Q: Which surface does this 81-residue minibinder cover on its target, a putative restriction endonuclease domain-containing protein from Desulfobacteraceae?

The target is MNQSQKKLKMTTEEYLKFERASEIRHEYYDGEIFAMTGAKVNHNRIASNINRFLGNQLADRSCDVFLSDMRVKIQGVDKYTYPDVVVVCGDLELEDDKFDTLLNPVIIIEILSNSSELYDRGEKFAHYRLISSLQEYIIVSQYHCKVEKFIRGDDGIWRIFDPYTKIDTEIKLESIDCRLLLSEIYHRVEFE

The starting binder is GPDDDPSWAVLPPEERKRRRAQSYKDMVAYLHKVIAMSKEKVAAAQGDSAELRQQKRRLAEYQRMLPRYIRKYRAALRALQ

Backbone model:
């Protein structure tokens, strides 16, 4: 007689109660938690540069730029994540009365690490596409001058652009009528 | 944390104390569960020594958190006396 061994899982309710009190941040998917690691200098500079450059353009508009402290729930799956940069416009849609979990980002920007690159391009992006409000997904390398843009078309199909690799390149963010300059993204960033 | 919940600001002091104690008790229980889950990940580790070292570091972090929250729970219980 075999008993199947029950794998330990956390429910979303358990995760949120734990996460709100935790000293360490975790992403959550399918009953599992994944501890996040600290970011290196280049990652932090890139995030700061993007926040400043978009924040200045959005200063008089009804949009917020949030950094990696803003938890995002992907409603199509039971997934909670902390994207490096999130843009949301209009009224915020929040999961509950705790005001700490966003449902309706318009843009997500991820700054790649070596250990997360395949995940950020593949499975994580597949899950982000389930967010009905999401219009643009941006991947930024911290190791070379390289930015990739994905945009949701009016038909719901996501399209990729050729990578932007020249420092003097301007990227349009059509969904929020803003621009990103690679020179601003990589301001004071030195590659190894 | 429980100190960051704005819905608690309007509660009577004794109810705040009771909720704080319960919150720390719950966190201790969650940490026991998270430690068990983390031990499973360490035990299932493959030949990737960098992955194994990272999982062991995370387990150690949770193990350090547990006694801190036990102390917080005990202190919260004393405040209810």
């Amino acid at each position: 007689m075999n008993q199947s061994q029950k794998k330990l899982k956390m429910t979303t309710e358990e995760y949120l109660k734990f996460e709100r009190a935790s000293e360490i941040r975790h992403e959550y998917y399918d009953g599992e938690i994944f501890a996040m690691t600290g970011a290196k200098v280049n990652h932090n500079r890139i995030a700061s540069n993007i926040n400043r450059f978009l924040g200045n353009q959005l200063a008089d508009r009804s949009c917020d730029v949030f950094l990696s402290d803003m938890r995002v729930k992907i409603q199509g799956v039971d997934k909670y994540t902390y994207p490096d940069v999130v843009v949301v416009c209009g009224d915020l849609e929040l999961e509950d009365d705790k005001f700490d979990t966003l449902l309706n980002p318009v843009i997500i920007i991820e700054i790649l690490s070596n250990s997360s690159e395949l995940y950020d391009r593949g499975e994580k992006f597949a899950h982000y596409r389930l967010i009905s409000s999401l219009q643009e997904y941006i991947i930024v390398s911290q190791y070379h001058c390289k930015v990739e843009k994905f945009i949701r078309g009016d038909d719901g199909i996501w399209r990729i652009f050729d990578p932007y690799t020249k420092i003097d390149t301007e990227i349009k963010l059509e969904s929020i009528d803003c621009r990103l300059l690679l020179s601003e993204i990589y301001h004071r960033v030195e590659f190894e | 944390g429980p100190d960051d919940d704005p819905s608690w600001a309007v509660l009577p002091p004794e109810e705040r104390k009771r909720r704080r104690a319960q919150s720390y008790k719950d966190m201790v229980a969650y940490l026991h569960k998270v430690i068990a889950m983390s031990k499973e990940k360490v035990a299932a580790a493959q030949g990737d020594s960098a992955e194994l070292r990272q999982q062991k570091r995370r387990l150690a972090e949770y193990q350090r958190m547990l006694p801190r929250y036990i102390r917080k729970y005990r202190a919260a219980l004393r405040a209810l006396q």

A: Binder helix 1 lies across a hydrophobic patch formed by target L8, M10, F18 and I33, with acidic E14 beside it. Helix 2 covers target E23, I24, H26 and A35. All structures and binding outcomes here are predicted rather than measured.

Q: Binder A36 grazes target L8, and binder M37 rests on target L8 and M10. Is a mutant with A to M at position 36 and M to I at position 37 predicted to strengthen or weaken binding?

A: It is predicted to weaken it greatly, with no reliable pose. Branched isoleucine may fit less well than flexible methionine, though either mutation could be responsible.

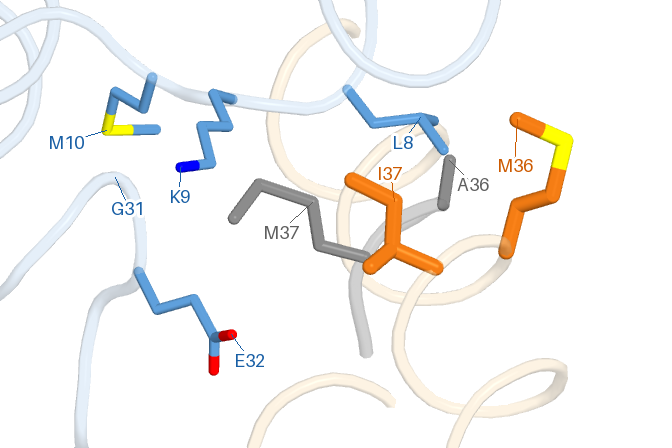
M to I at position 37 and A to M at position 36, with old side chains gray, new ones orange, and target residues, including L8 and M10, blue. Here and below, any dashes link polar atoms that lie close in one sampled model; the discussion ignores those that don't recur across predictions.

Q: Binder Q54 brushes target T37, while binder Y62 packs against target I24 and H26, hydrogen-bonding to the latter. Should Q to M at position 54 and Y to E at position 62 go into affinity maturation?

A: No; they seem to undermine predicted binding severely. No dependable pose emerges, perhaps because glutamate cannot replace the ring's packing.

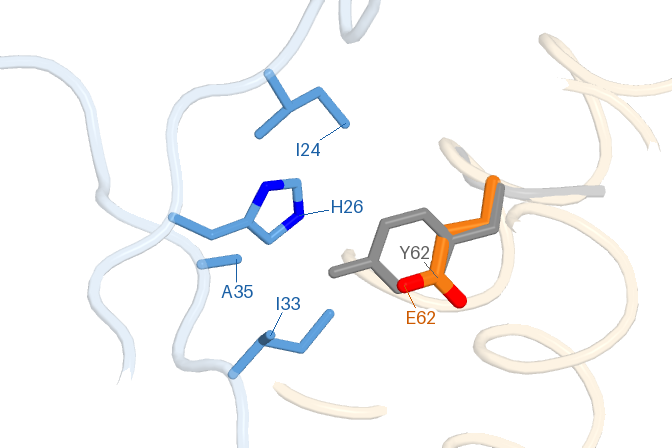
Y to E at position 62, overlaid on the earlier pose near target I24 and H26.

Q: Binder K33 hydrogen-bonds to target K9's backbone and salt-bridges target E14; binder M65 lies against target E23 and I24. Do K to S at position 33 and M to W at position 65 improve complementarity?

A: No, modelled binding worsens sharply, and placement is uncertain. Serine gives up the charge pair, and tryptophan may be too bulky.

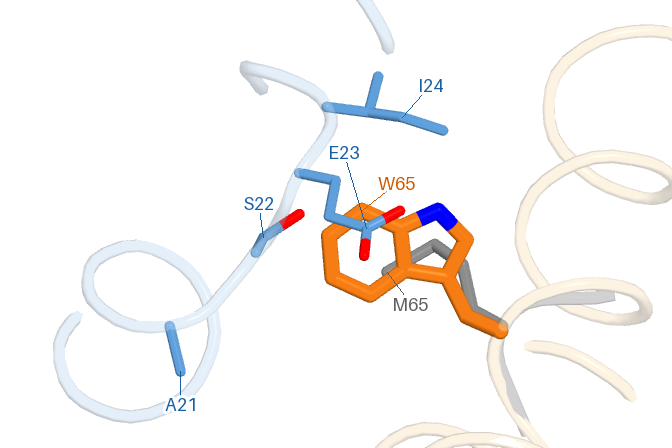
M to W at position 65, overlaid on the earlier pose near target E23 and I24.

Q: Binder E40 touches target L8, and binder Y62 meets target I24 and H26. With E to Y at position 40 and Y to W at position 62, does the binder become less sticky?

A: Yes, far less sticky in the prediction, with no settled pose. Tryptophan may not reproduce tyrosine's hydrogen-bond geometry.

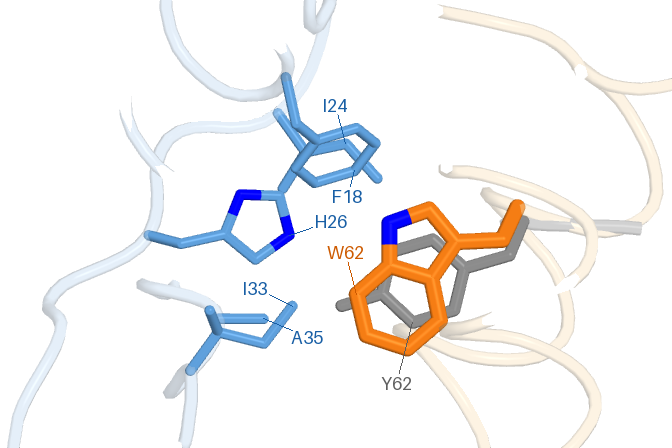
Y to W at position 62, overlaid on the earlier pose near target F18 and H26.

Q: Binder Y30 sits against target E14, K17 and F18, and binder E61 against target I24. Do Y to W at position 30 and E to D at position 61 improve recognition?

A: No, predicted recognition is much worse, and the pose is unresolved. The larger ring may crowd the target helix, or aspartate may fall short.

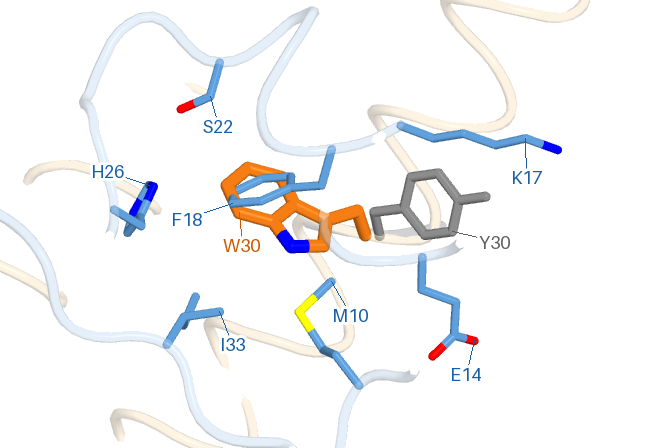
Y to W at position 30, overlaid on the earlier pose near target E14, K17 and F18.

Q: Binder D5 salt-bridges target K98, and binder Y69 hydrogen-bonds to target A21's backbone. Do D to E at position 5 and Y to F at position 69 strengthen or weaken binding?

A: They are predicted to weaken it greatly, leaving no trustworthy pose. Lengthening the acid or deleting the hydroxyl may disturb those polar contacts.

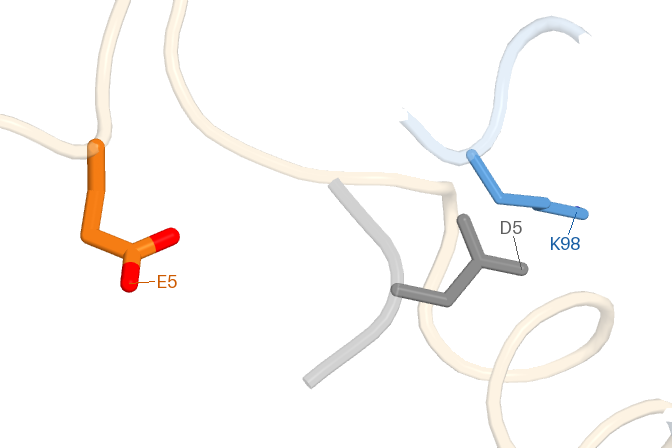
D to E at position 5, overlaid on the earlier pose near target K98.

Q: Binder V10 has no stable target contact; binder R58 rests on target A35 and hydrogen-bonds to target M36's backbone. Should V to G at position 10 and R to L at position 58 go forward?

A: Yes; they seem to boost predicted binding greatly, making this the best design so far and the base for further mutants. L58 keeps the packing without the hydrogen bond, and binder M65 loosens from target E23. Leucine may suit the nonpolar alanine, though glycine's effect on the binder loop could also contribute.

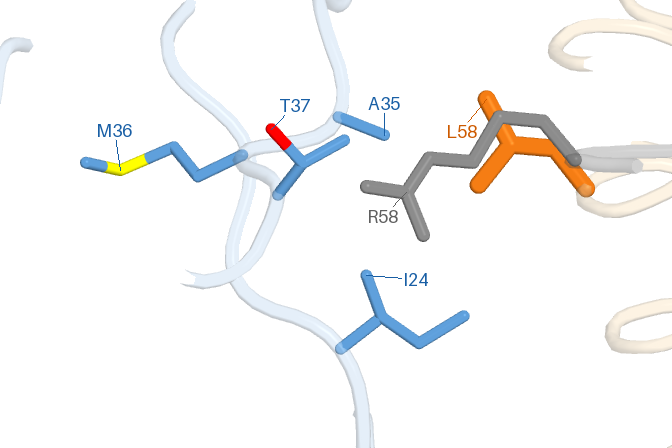
R to L at position 58, with target A35 and M36.

Q: Binder Y30 contacts target E14, K17 and F18, and binder M37 target L8 and M10. Do Y to H at position 30 and M to F at position 37 improve the fit?

A: No, computed binding is far worse, without a convincing pose. Histidine offers less hydrophobic surface, and phenylalanine may be too rigid.

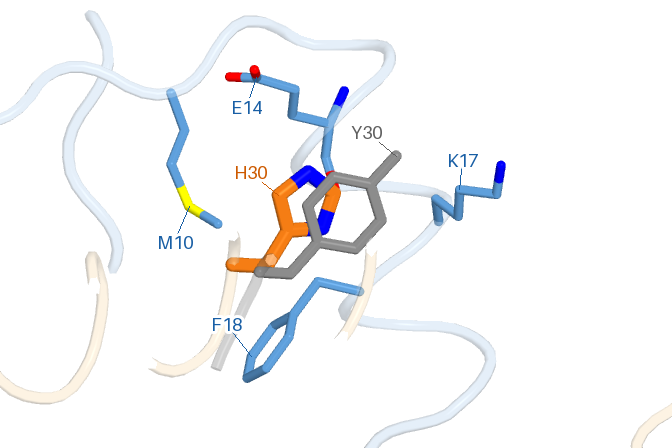
Y to H at position 30, with target E14, K17 and F18.

Q: Binder P6 skims target D97 and K98, while binder V34 nestles among target M10, F18 and I33. With P to R at position 6 and V to M at position 34, is the binder less sticky?

A: Yes, it is predicted to be much less sticky, and cannot be placed reliably. Methionine may overfill valine's space.

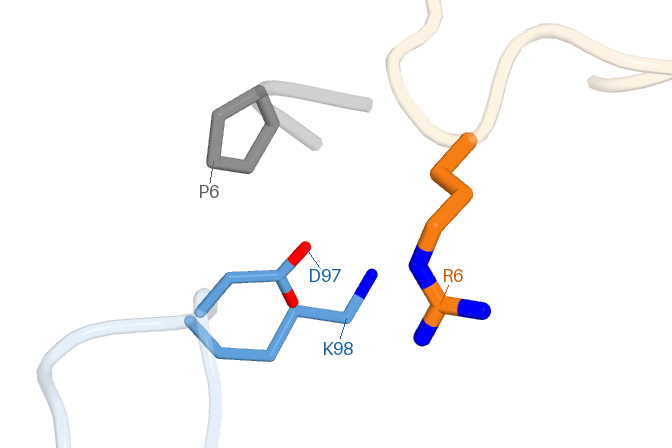
P to R at position 6, overlaid on the earlier pose near target D97 and K98.

Q: Binder Q54 lightly touches target T37, as binder M65 now does target S22 and E23. Do Q to T at position 54 and M to L at position 65 improve recognition?

A: No, modelled recognition worsens greatly. T54 still brushes target T37, while L65 has no lasting contact. These small differences hardly explain the drop.

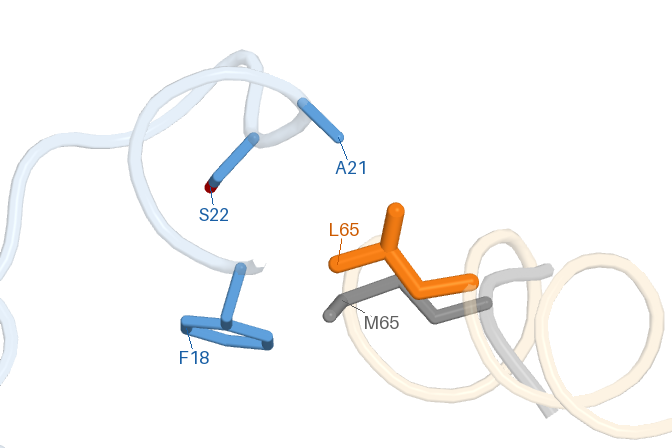
M to L at position 65 near target A21 and S22, with the old binder overlaid on the new pose.

Q: Binder E61 leans on target I24, and binder A79 has no regular contact. Do E to H at position 61 and A to E at position 79 strengthen or weaken binding?

A: They are predicted to strengthen it, and both join the best design so far. H61 stays on target I24, although binder Y62 leaves that residue and binder Y69 loses its bond to target A21. Removing a negative charge near target E23 may help.

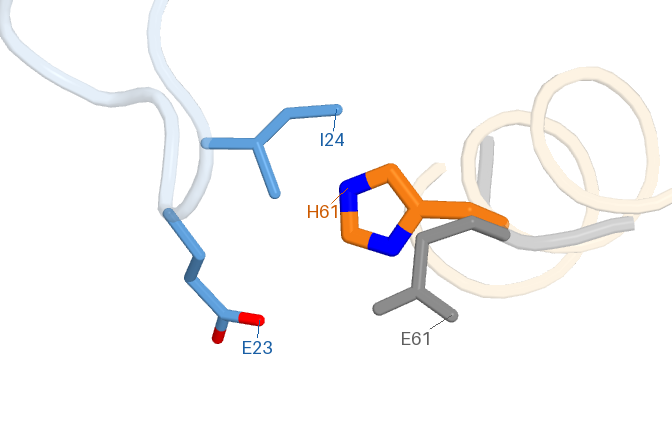
E to H at position 61, with target E23 and I24.

Q: Binder K33 engages target K9, M10 and E14, and binder K41 hydrogen-bonds to target I33's backbone. Should K to Q at position 33 and K to R at position 41 enter affinity maturation?

A: No; predicted binding suffers badly, with no clear pose. Glutamine cannot form the salt bridge, and arginine may suit that backbone less well.

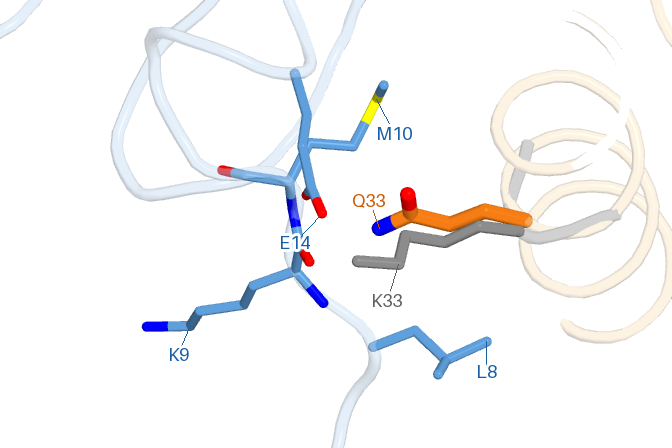
K to Q at position 33, overlaid on the earlier pose near target K9 and E14.

Q: Binder V34 contacts target M10, F18 and I33, the last also bonded by binder K41. Do V to Y at position 34 and K to L at position 41 improve complementarity?

A: No, expected binding falls steeply, and docking is uncertain. Tyrosine is probably too large, and leucine's side chain cannot hydrogen-bond.

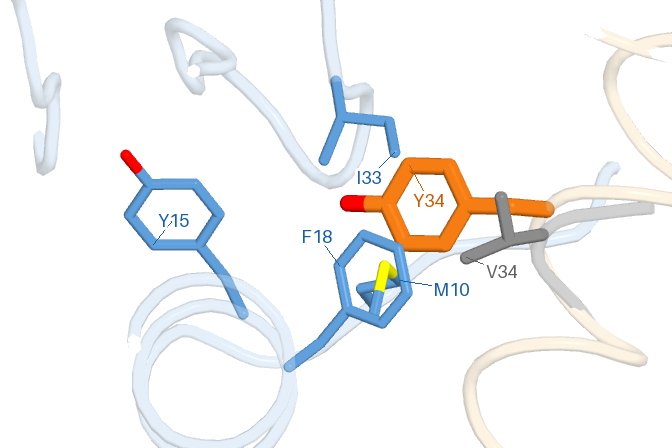
V to Y at position 34, overlaid on the earlier pose near target M10, F18 and I33.

Q: Starting from binder V34 in that same patch and binder Q54 grazing target T37, do V to Y at position 34 and Q to Y at position 54 reduce stickiness?

A: Yes, predicted stickiness drops greatly. Y34 hydrogen-bonds to target E32 and I33, while Y54 bonds to target M36's backbone and meets target T37. But the pose shifts: binder D5 loses target K98, and binder D5 and D26 approach target E13 and E14, respectively. Accommodating the rings may force these like charges together.

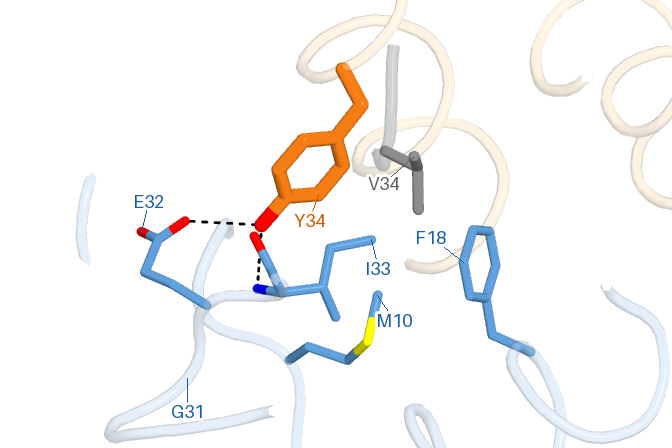
V to Y at position 34, with target E32 and I33.

Q: Binder V34 sits on target M10, F18 and I33, and binder A36 just reaches target L8. Do V to M at position 34 and A to Y at position 36 improve recognition?

A: No, computed recognition is far poorer. The binder shifts, neither new residue holds a contact, and the salt bridge to target K98 disappears. Bulk at position 34 is again a plausible cause.

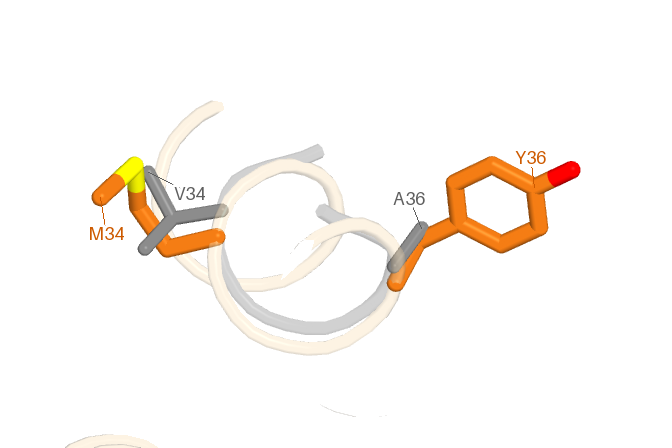
V to M at position 34 and A to Y at position 36, with the old binder overlaid on the new pose.

Q: Binder Q54 skims target T37, and binder H61 rests on target I24. Do Q to R at position 54 and H to I at position 61 strengthen or weaken binding?

A: They are predicted to weaken it severely. In a different pose, R54 salt-bridges target D64 and bonds to the target backbone at S62 and G90, while I61 meets target F66, M70 and F99. Isoleucine may favor that competing hydrophobic patch.

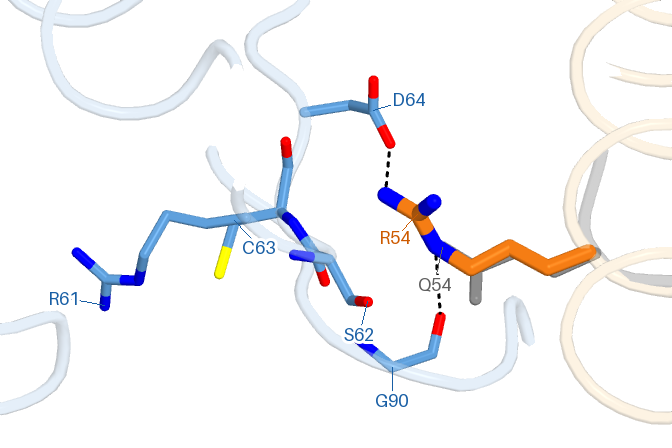
Q to R at position 54 near target S62, D64 and G90, with the old binder overlaid on the new pose.

Q: Binder K41 bonds to target I33, and binder Y62 engages target F18 and H26. Should K to H at position 41 and Y to L at position 62 go forward?

A: No; they seem to undermine modelled binding heavily. The binder relocates, with H41 unengaged and L62 on target L118. Losing both residues' hydrogen bonds may unseat it.

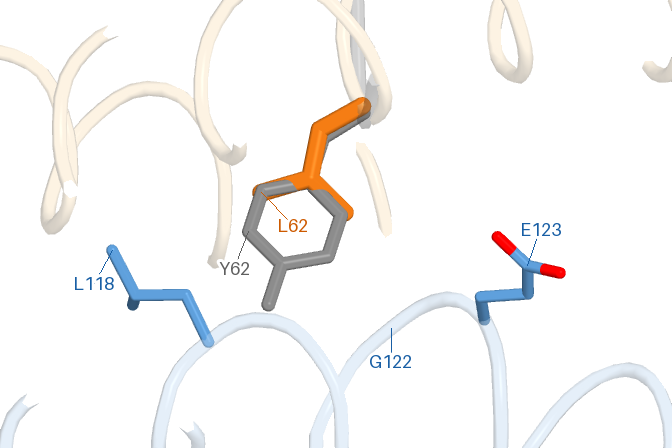
Y to L at position 62 near target L118, with the old binder overlaid on the new pose.

Q: Binder L31 packs against target F18, and binder Q54 brushes target T37. Do L to H at position 31 and Q to R at position 54 improve complementarity?

A: Yes, predicted binding improves, and both are kept. H31 stays on target F18, and R54 grazes target A35 and T37. Binder H61 and M65 gain packing against target E23, while binder M27 loses target A21. Ring-to-ring contact or added positive charge might help, but neither is isolated.

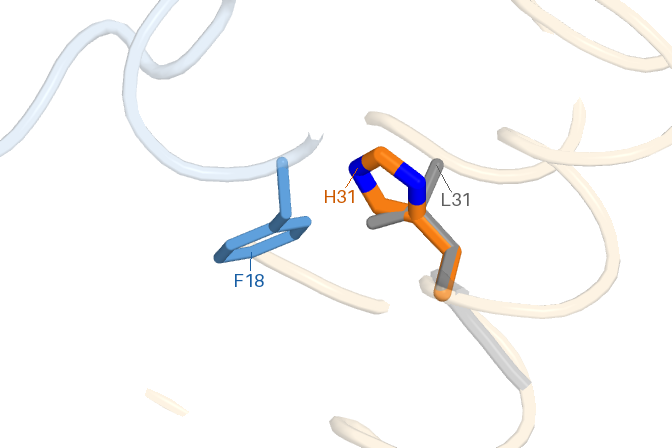
L to H at position 31, with target F18.

Q: Which design is best overall?

A: That last mutant, predicted to bind far better than the start and in a confident pose. It carries G10, H31, R54, L58, H61 and E79.

Its sequence is GPDDDPSWAGLPPEERKRRRAQSYKDMVAYHHKVIAMSKEKVAAAQGDSAELRRQKRLLAHYQRMLPRYIRKYRAALRELQ

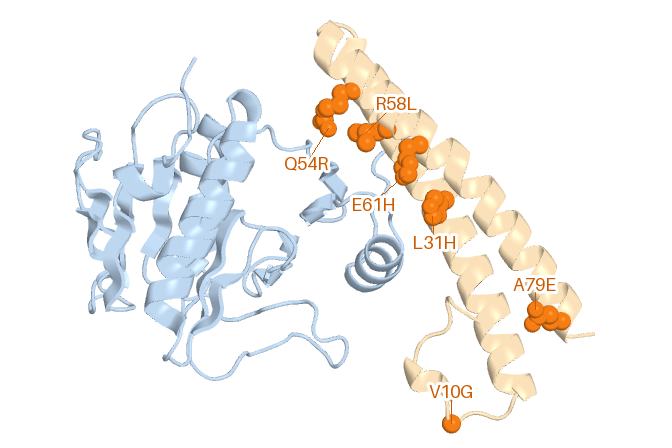
The final complex, with the target pale blue, the binder pale orange and side chains differing from the start as orange spheres.

Q: What does this target want from a binder?

A: On helix 1, the predictions favor M27, Y30, H31, a compact V34 and a flexible M37 covering the hydrophobic patch. Lysines at positions 33 and 41 bond to the target backbone, the former also pairing with target E14.

On helix 2, they favor leucine at 58 against target A35, histidine at 61 and methionine at 65 beside target E23, and tyrosine at 62 bonding to target H26. Binder D5 and R68 add salt bridges to target K98 and E23, respectively.

Because the mutations come in pairs, each preference is an inference. Still, the predictions argue against enlarging position 34, replacing the tyrosines at 30 and 62, or exchanging the two backbone-bonding lysines.